Nanobody recognition of a Thalassomonas DUF3630 protein

The target was a DUF3630 family protein from Thalassomonas, possibly a single domain of it: MSQTSPYLPAKLAFPRQQMITLVFNQYWDQEDIEELSGLIFSVLGQASPKNTVTGADREDIHFYWRDRVYMLYFETNSQSCWIEAEMPENTALLAEMFALLAPALS

The starting nanobody, numbered sequentially along its chain, was: QVQLVESGGGLVQVGGSLRLSCVVSGSVRSILNMGWYRQAPGKRREMVADINLLGTATYAGSVKGRFTISRDNAKKTSYLQMNNVKPEDTGVYYCRLGSWGEYWGQGTQVTVSS

Structure prediction before any mutation:
Amino acid sequence: MSQTSPYLPAKLAFPRQQMITLVFNQYWDQEDIEELSGLIFSVLGQASPKNTVTGADREDIHFYWRDRVYMLYFETNSQSCWIEAEMPENTALLAEMFALLAPALS
Amino acid sequence: QVQLVESGGGLVQVGGSLRLSCVVSGSVRSILNMGWYRQAPGKRREMVADINLLGTATYAGSVKGRFTISRDNAKKTSYLQMNNVKPEDTGVYYCRLGSWGEYWGQGTQVTVSS
Repeated sequence: MSQTSPYLPAKLAFPRQQMITLVFNQYWDQEDIEELSGLIFSVLGQASPKNTVTGADREDIHFYWRDRVYMLYFETNSQSCWIEAEMPENTALLAEMFALLAPALS
Repeated sequence: QVQLVESGGGLVQVGGSLRLSCVVSGSVRSILNMGWYRQAPGKRREMVADINLLGTATYAGSVKGRFTISRDNAKKTSYLQMNNVKPEDTGVYYCRLGSWGEYWGQGTQVTVSS
């Protein structure tokens, strides 16, 4: 009945209140990023992608959430995933985002 | 092209039950959140229920405990089970699909009669 992902539970942290980091439960590659970002956006609700910059081992997703722009980064070599606010003055707003993501994805 | 096809609307007696369905057809990138909104005569469209990819549901306070949203990802379908309906539940119910954009159904009428 319940829908689960093989990538969950993830380990989420909010180091120094500067960025949200996510470590997924299993190895992922660039073709998995659509699914991983979908999990994140689905939990946030009302998130809408603005654009994506794709590199060889990296994907940078710009998205709107609650009238602000954020950056969702994936880097395959390090298996890194993190979120930053586009404008530094909006970094404090990540606390609300973390409060939604951590209970849902951990 | 993406279509959301609602079904299950109609006339229901106060205290009764009704089940709405919404089937997504066509090519869509990713189905994220699925939800139901309603609009009563003379009122703004309001959120009734939403369910995310993890199956976590959110409800408007006025329907909490009476309505249940669920989804079947394999069938690209969401369901709204409406129990113990009240006159104030009367309205047009719209299916909403969250993807890399948003999509709406055409609406289905629910009328609660005494």

All structures, and the effect of every swap, were inferred from computer predictions rather than measured.

The first trial, Ser30Val in the nanobody's CDR1 loop, greatly reduced predicted binding relative to the starting design, the initial baseline. Ser30 had hydrogen-bonded to Glu34 on a target helix, whereas the variant had no reliable pose. Valine lacks a hydroxyl, and losing that polar link probably mattered in this setting.

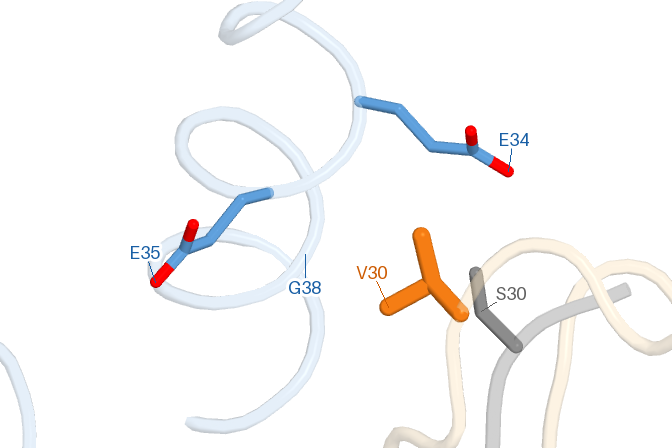
Ser30Val near target Glu34, Glu35 and Gly38, with the old side chain gray, the new one orange and target residues blue. In every panel, a dashed line is a polar contact in that particular model; the text counts only contacts that most of the models share.

With Asn33Thr, also in CDR1, the modelled interaction got much weaker. Asn33 had packed against the target's Ser42 and formed hydrogen bonds with it, including to its backbone. Threonine is polar too, but its shorter, branched side chain may have been unable to reach the same partners.

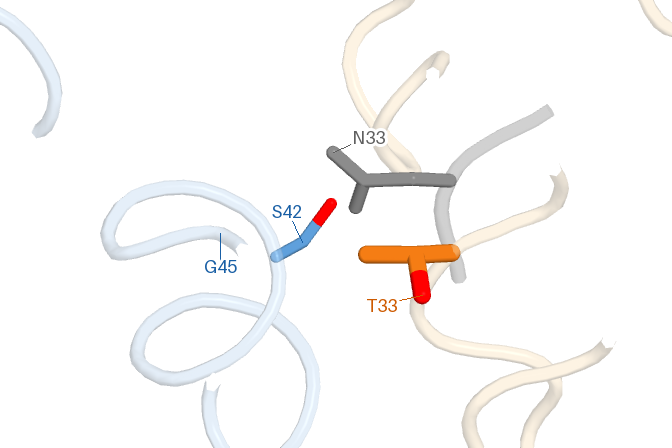
Asn33Thr beside target Ser42 and Gly45.

Leu32Ile made a far poorer predicted binder, with no dependable placement on the target. Leu32 of CDR1 had rested on the target's helical Gly38, where the absence of a side chain allows close approach. Isoleucine is equally hydrophobic but branches nearer the backbone, so shape was the likely difficulty.

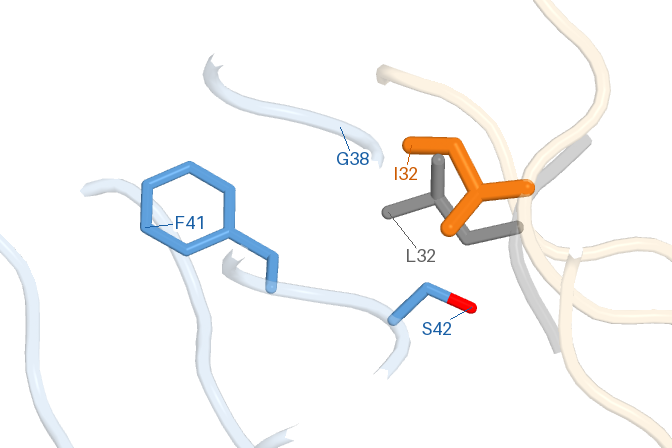
Leu32Ile with target Gly38, Phe41 and Ser42.

In CDR2, Leu53Gln sharply reduced predicted binding. Leu53 had packed against the target's Leu39 and Ser42, while its backbone hydrogen-bonded to Ser42. Glutamine could in principle keep a backbone bond, but its polar amide was presumably ill suited to lying against this partly nonpolar helix face.

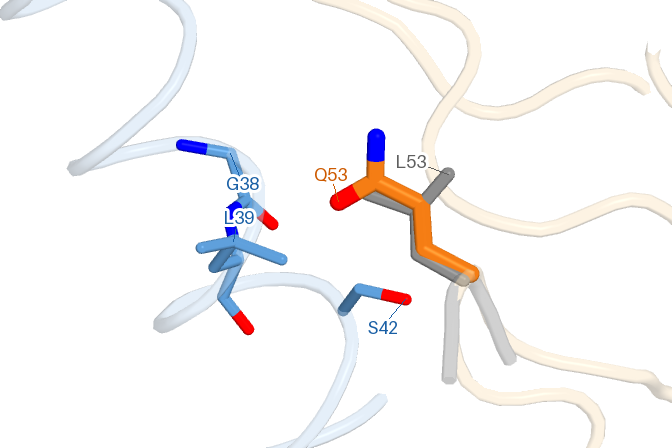
Leu53Gln with target Gly38, Leu39 and Ser42.

The Leu53Asn variant was likewise expected to be a much weaker binder, and its pose was uncertain. Asparagine resembles leucine in outline, so this result suggested that nonpolar character mattered beside the target's Leu39 and Ser42.

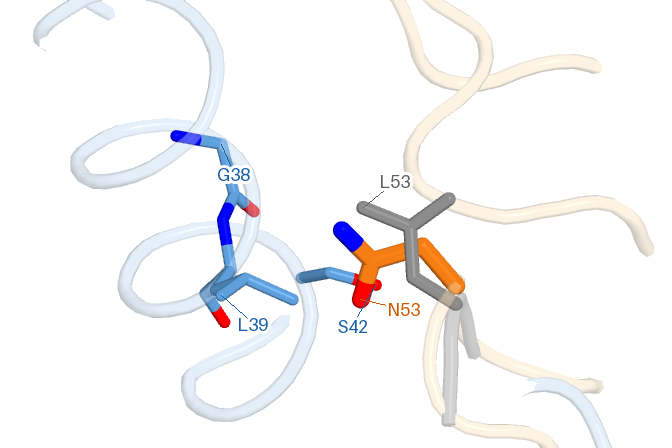
Leu53Asn laid onto the earlier design's pose, with target Gly38, Leu39 and Ser42.

Ser30Gly reduced predicted binding, though less severely than valine had. No convincing complex emerged. Both replacements removed the hydroxyl, which supported the inference that this baseline relied on the hydrogen bond to the target's Glu34.

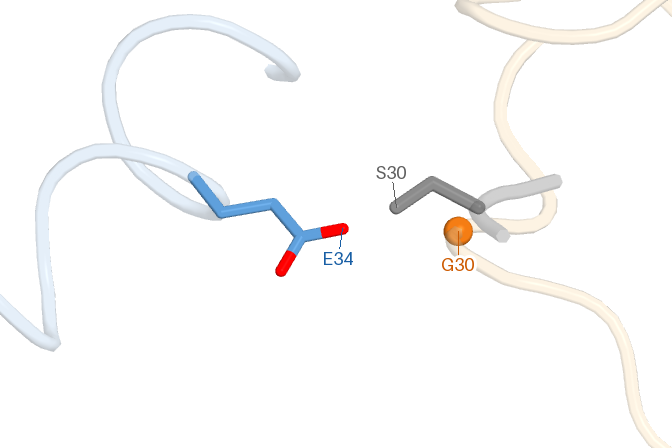
Ser30Gly next to target Glu34.

The next trial combined Leu54Tyr in CDR2 with Arg96Gln in CDR3, and the modelled interaction got far weaker. Leu54 had nestled against the target's Leu8 and Ala104, while Arg96 had only grazed Gln46. Tyrosine might have crowded that nonpolar patch, but this trial could not separate its effect from the loss of arginine's charge.

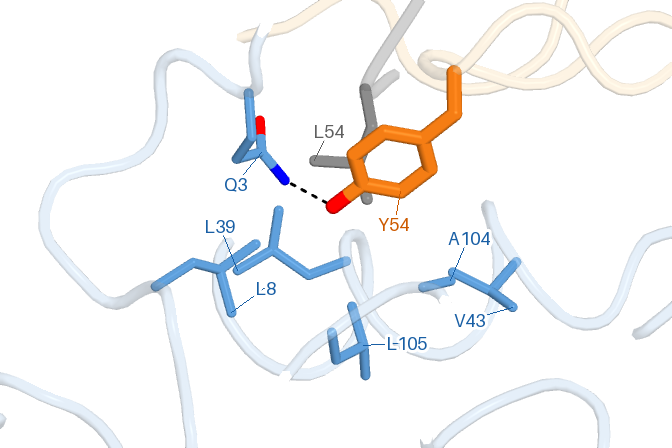
Leu54Tyr with target Gln3, Leu8, Leu39, Val43, Ala104 and Leu105.

Asn52Ser, in CDR2, gave a much poorer predicted binder that could not be placed with confidence. Asn52 had lain against the target's Ser42. The smaller serine may have left a gap there, or supported the binder's loop less well.

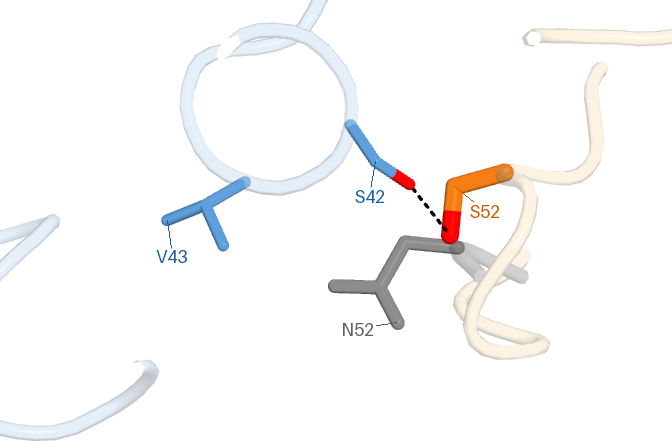
Asn52Ser beside target Ser42 and Val43.

Predicted binding also fell steeply with Trp100Leu in CDR3. The tryptophan had packed against Pro49, on a target strand. Aromatic rings sit well against proline, and leucine, although hydrophobic, probably offered too little flat surface to replace the indole.

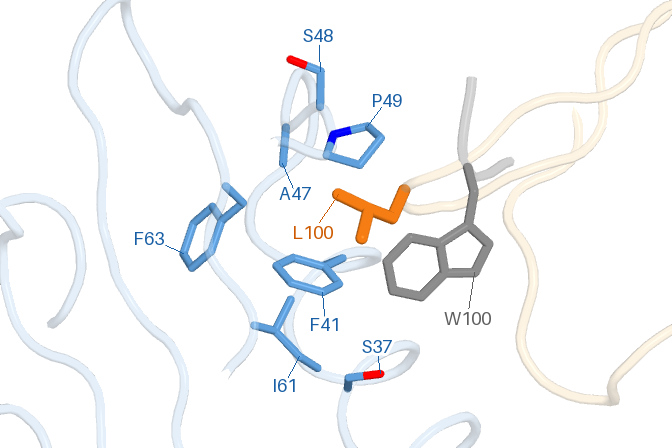
Trp100Leu with target Ser37, Phe41, Ala47, Pro49 and Ile61 among the surrounding residues.

Leu53Pro made the modelled interaction far weaker and left the pose unresolved. Proline has no backbone NH and restricts loop geometry, so it could have disrupted both the backbone hydrogen bond to the target's Ser42 and leucine's packing against Leu39.

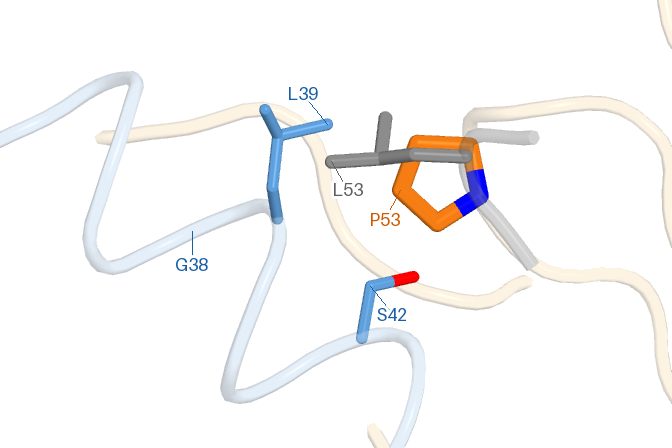
Leu53Pro laid onto the earlier design's pose, with target Gly38, Leu39 and Ser42.

Tried alone, Leu54Tyr greatly reduced predicted binding. It was therefore sufficient to cause a loss like that of the earlier pair, though this did not show Arg96Gln to be harmless. The site by the target's Leu8 and Ala104 apparently suited a compact aliphatic group better than a large ring bearing a hydroxyl.

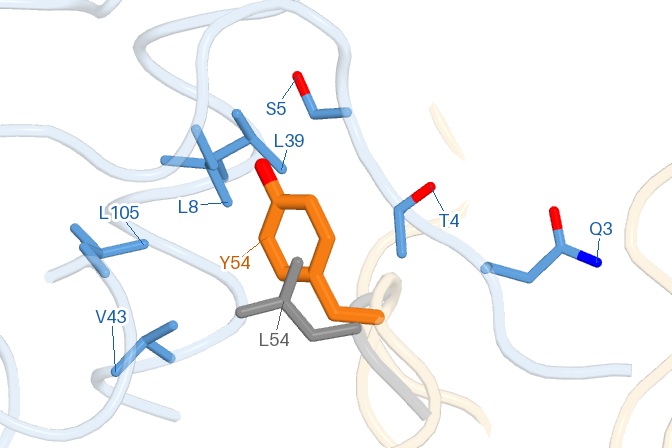
Leu54Tyr laid onto the earlier design's pose, with target Gln3, Leu8, Leu39, Val43 and Leu105 among the residues drawn.

Leu53Met improved predicted binding and became the baseline. Methionine kept the packing and backbone hydrogen bond with the target's Ser42, but no longer packed against Leu39. Elsewhere, the binder's Leu32 gained a backbone hydrogen bond to Ser42, while Ser30 lost its bond to Glu34. A flexible side chain that was still nonpolar and left the backbone free may have let the loops settle better against the helix.

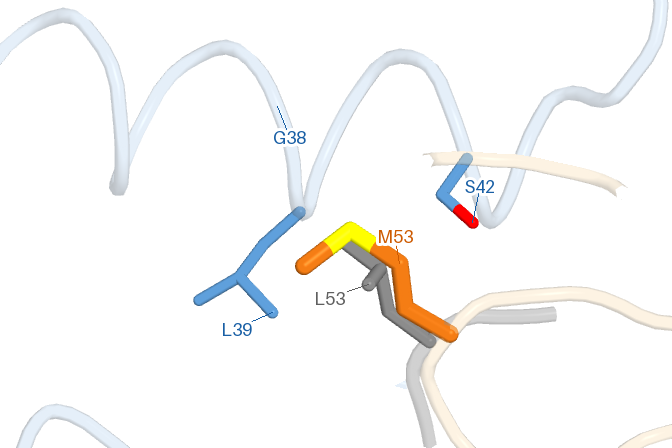
Leu53Met with target Gly38, Leu39 and Ser42.

On this baseline, Arg29Lys in CDR1 was expected to be a much weaker binder. Arg29 had formed a salt bridge with the target's Glu34, and the lysine variant had no trustworthy pose. Because the positive charge remained, arginine's longer reach and its forked guanidinium, a good match for a carboxylate, were probably what counted.

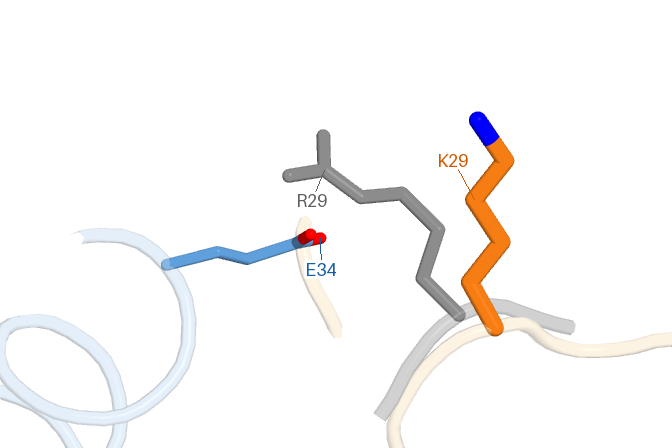
Arg29Lys next to target Glu34.

With Leu32Trp, the modelled interaction got stronger, and the swap was carried forward. Tryptophan kept leucine's contact with the target's Gly38 and the backbone bond to Ser42, and extended the packing to Phe41, Ser42 and Pro49. Its broad ring plausibly helped by spanning helix and strand. The binder's Met53 now reached Gly38, and Ser30 packed against Glu34 with a backbone hydrogen bond, although Asn33 gave up hydrogen bonding and packing with Ser42.

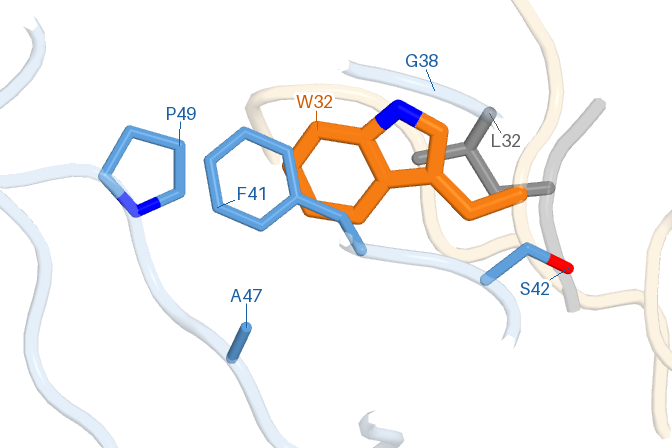
Leu32Trp with target Gly38, Phe41, Ser42, Ala47 and Pro49.

Leu54Gln produced a far poorer predicted binder with no well-defined pose. In the baseline, Leu54 had rested on the target's Ala104. Together with the tyrosine result, this suggested that the site disfavored polar groups, whether on a ring or a flexible chain.

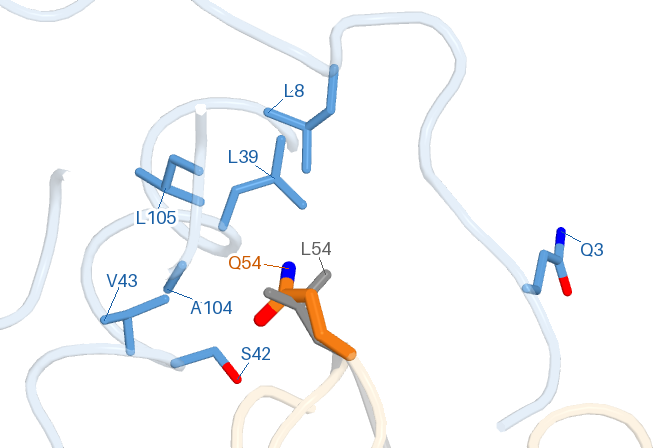
Leu54Gln with target Leu8, Leu39, Val43, Ala104 and Leu105 among its neighbors.

Asn33His reduced predicted binding. Asn33 by then only brushed the target's Phe41 and Ser42, whereas histidine hydrogen-bonded to the Ser42 backbone. The binder's Leu54 also gained packing with Val43 and Leu105, and Trp100 with Ala47. However, Trp32 lost its backbone bond to Ser42 and its contact with Pro49, and Asn52 lost its packing with Ser42. The bulkier ring seemed to displace neighbors whose contacts were worth more than its own.

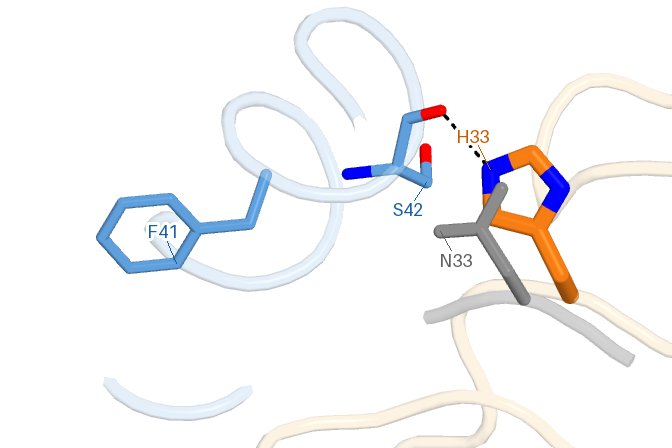
Asn33His beside target Phe41 and Ser42.

The following trial paired Ser30Val with Gly98Gln in CDR3, giving a better predicted binder and a new baseline. Ser30 had packed against the target's Glu34 and bonded to it through the backbone; valine lacked that bond but packed against both Glu34 and Glu35. Gln98 lightly touched Ala47, where glycine had made no steady contact, and the binder's Trp100 lost a hydrogen bond to Glu34 and packing with Phe41. Neither swap could be credited alone. Valine may have been acceptable now because, unlike in the first trial, the interface no longer appeared to depend on serine's hydroxyl.

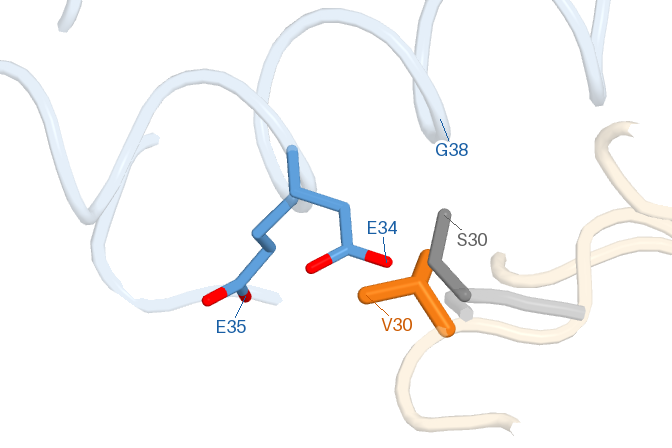
Ser30Val with target Glu34, Glu35 and Gly38.

Trp32Val greatly weakened the modelled interaction. Valine retained packing with the target's Phe41 and Ser42, and the backbone bond to Ser42, but lost Gly38 and Pro49. The binder's Asn33 regained a hydrogen bond to Ser42 and Trp100 packed against Glu34 and Phe41, without making up the difference. As with isoleucine, a side chain branching close to the backbone seemed a poor way to cover this surface.

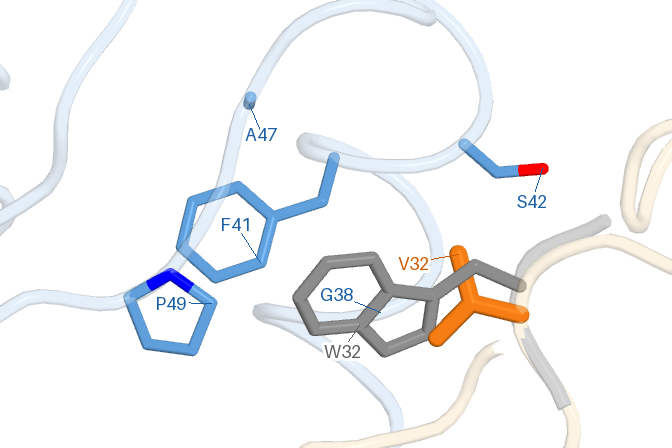
Trp32Val with target Gly38, Phe41, Ser42, Ala47 and Pro49.

Val30Ser together with Gly55Thr in CDR2 reduced predicted binding. Serine restored the backbone hydrogen bond to the target's Glu34 but gave up valine's packing against Glu34 and Glu35. Thr55 met the target's Gln3, where glycine had had no lasting contact. Lost packing or strain from replacing a loop glycine could each have been responsible.

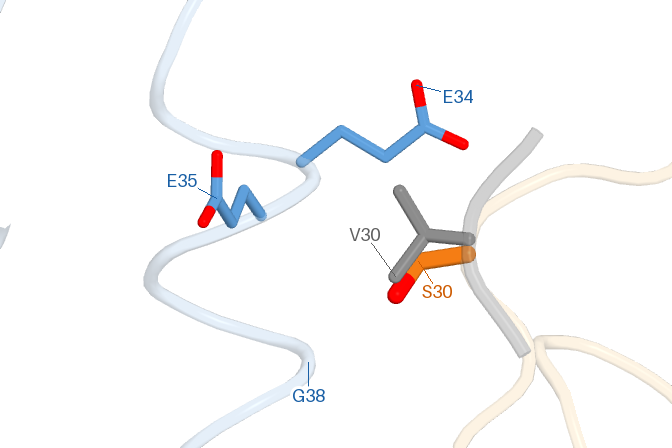
Val30Ser with target Glu34, Glu35 and Gly38.

The best design overall carried Ser30Val, Leu32Trp, Leu53Met and Gly98Gln. It had a confidently modelled interface and was expected to be a much stronger binder than the starting nanobody.

Its sequence was: QVQLVESGGGLVQVGGSLRLSCVVSGSVRVIWNMGWYRQAPGKRREMVADINMLGTATYAGSVKGRFTISRDNAKKTSYLQMNNVKPEDTGVYYCRLQSWGEYWGQGTQVTVSS

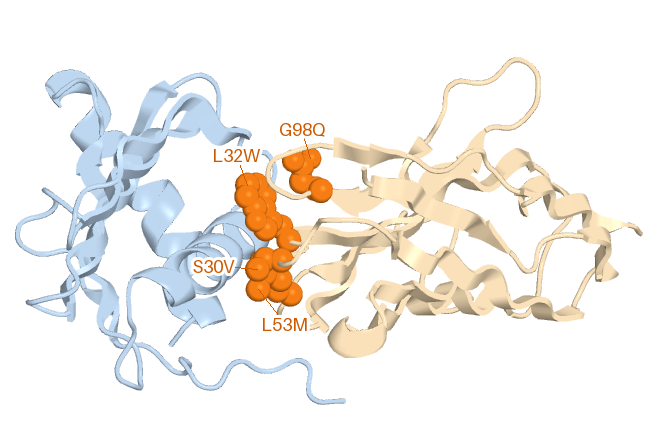
The whole final complex, with the target pale blue, the binder pale orange and side chains that differ from the start as orange spheres.

For this target, the predictions favored a binder lying along the helix from Glu34 to Val43, with backbone hydrogen bonds from binder positions 32 and 53 to Ser42. They favored Arg29 for the salt bridge to Glu34, a broad Trp32 across Gly38, Phe41, Ser42 and Pro49, and a flexible, nonpolar Met53 against Gly38, Leu39 and Ser42. Around these, the binder did best with aliphatic Leu54 against Val43 and Ala104, aromatic Trp100 against Pro49 and Ile61, and asparagine at 33 and 52. Position 30 depended on context, with serine preferred at first and valine, accompanied by Gln98, in the final design.

The predictions argued against amides or proline at 53, tyrosine or glutamine at 54, isoleucine or valine at 32, threonine or histidine at 33, and shorter substitutes at 29, 52 and 100. Even conservative swaps could be costly, and a new hydrogen bond was no assurance of better predicted binding when neighboring contacts were lost.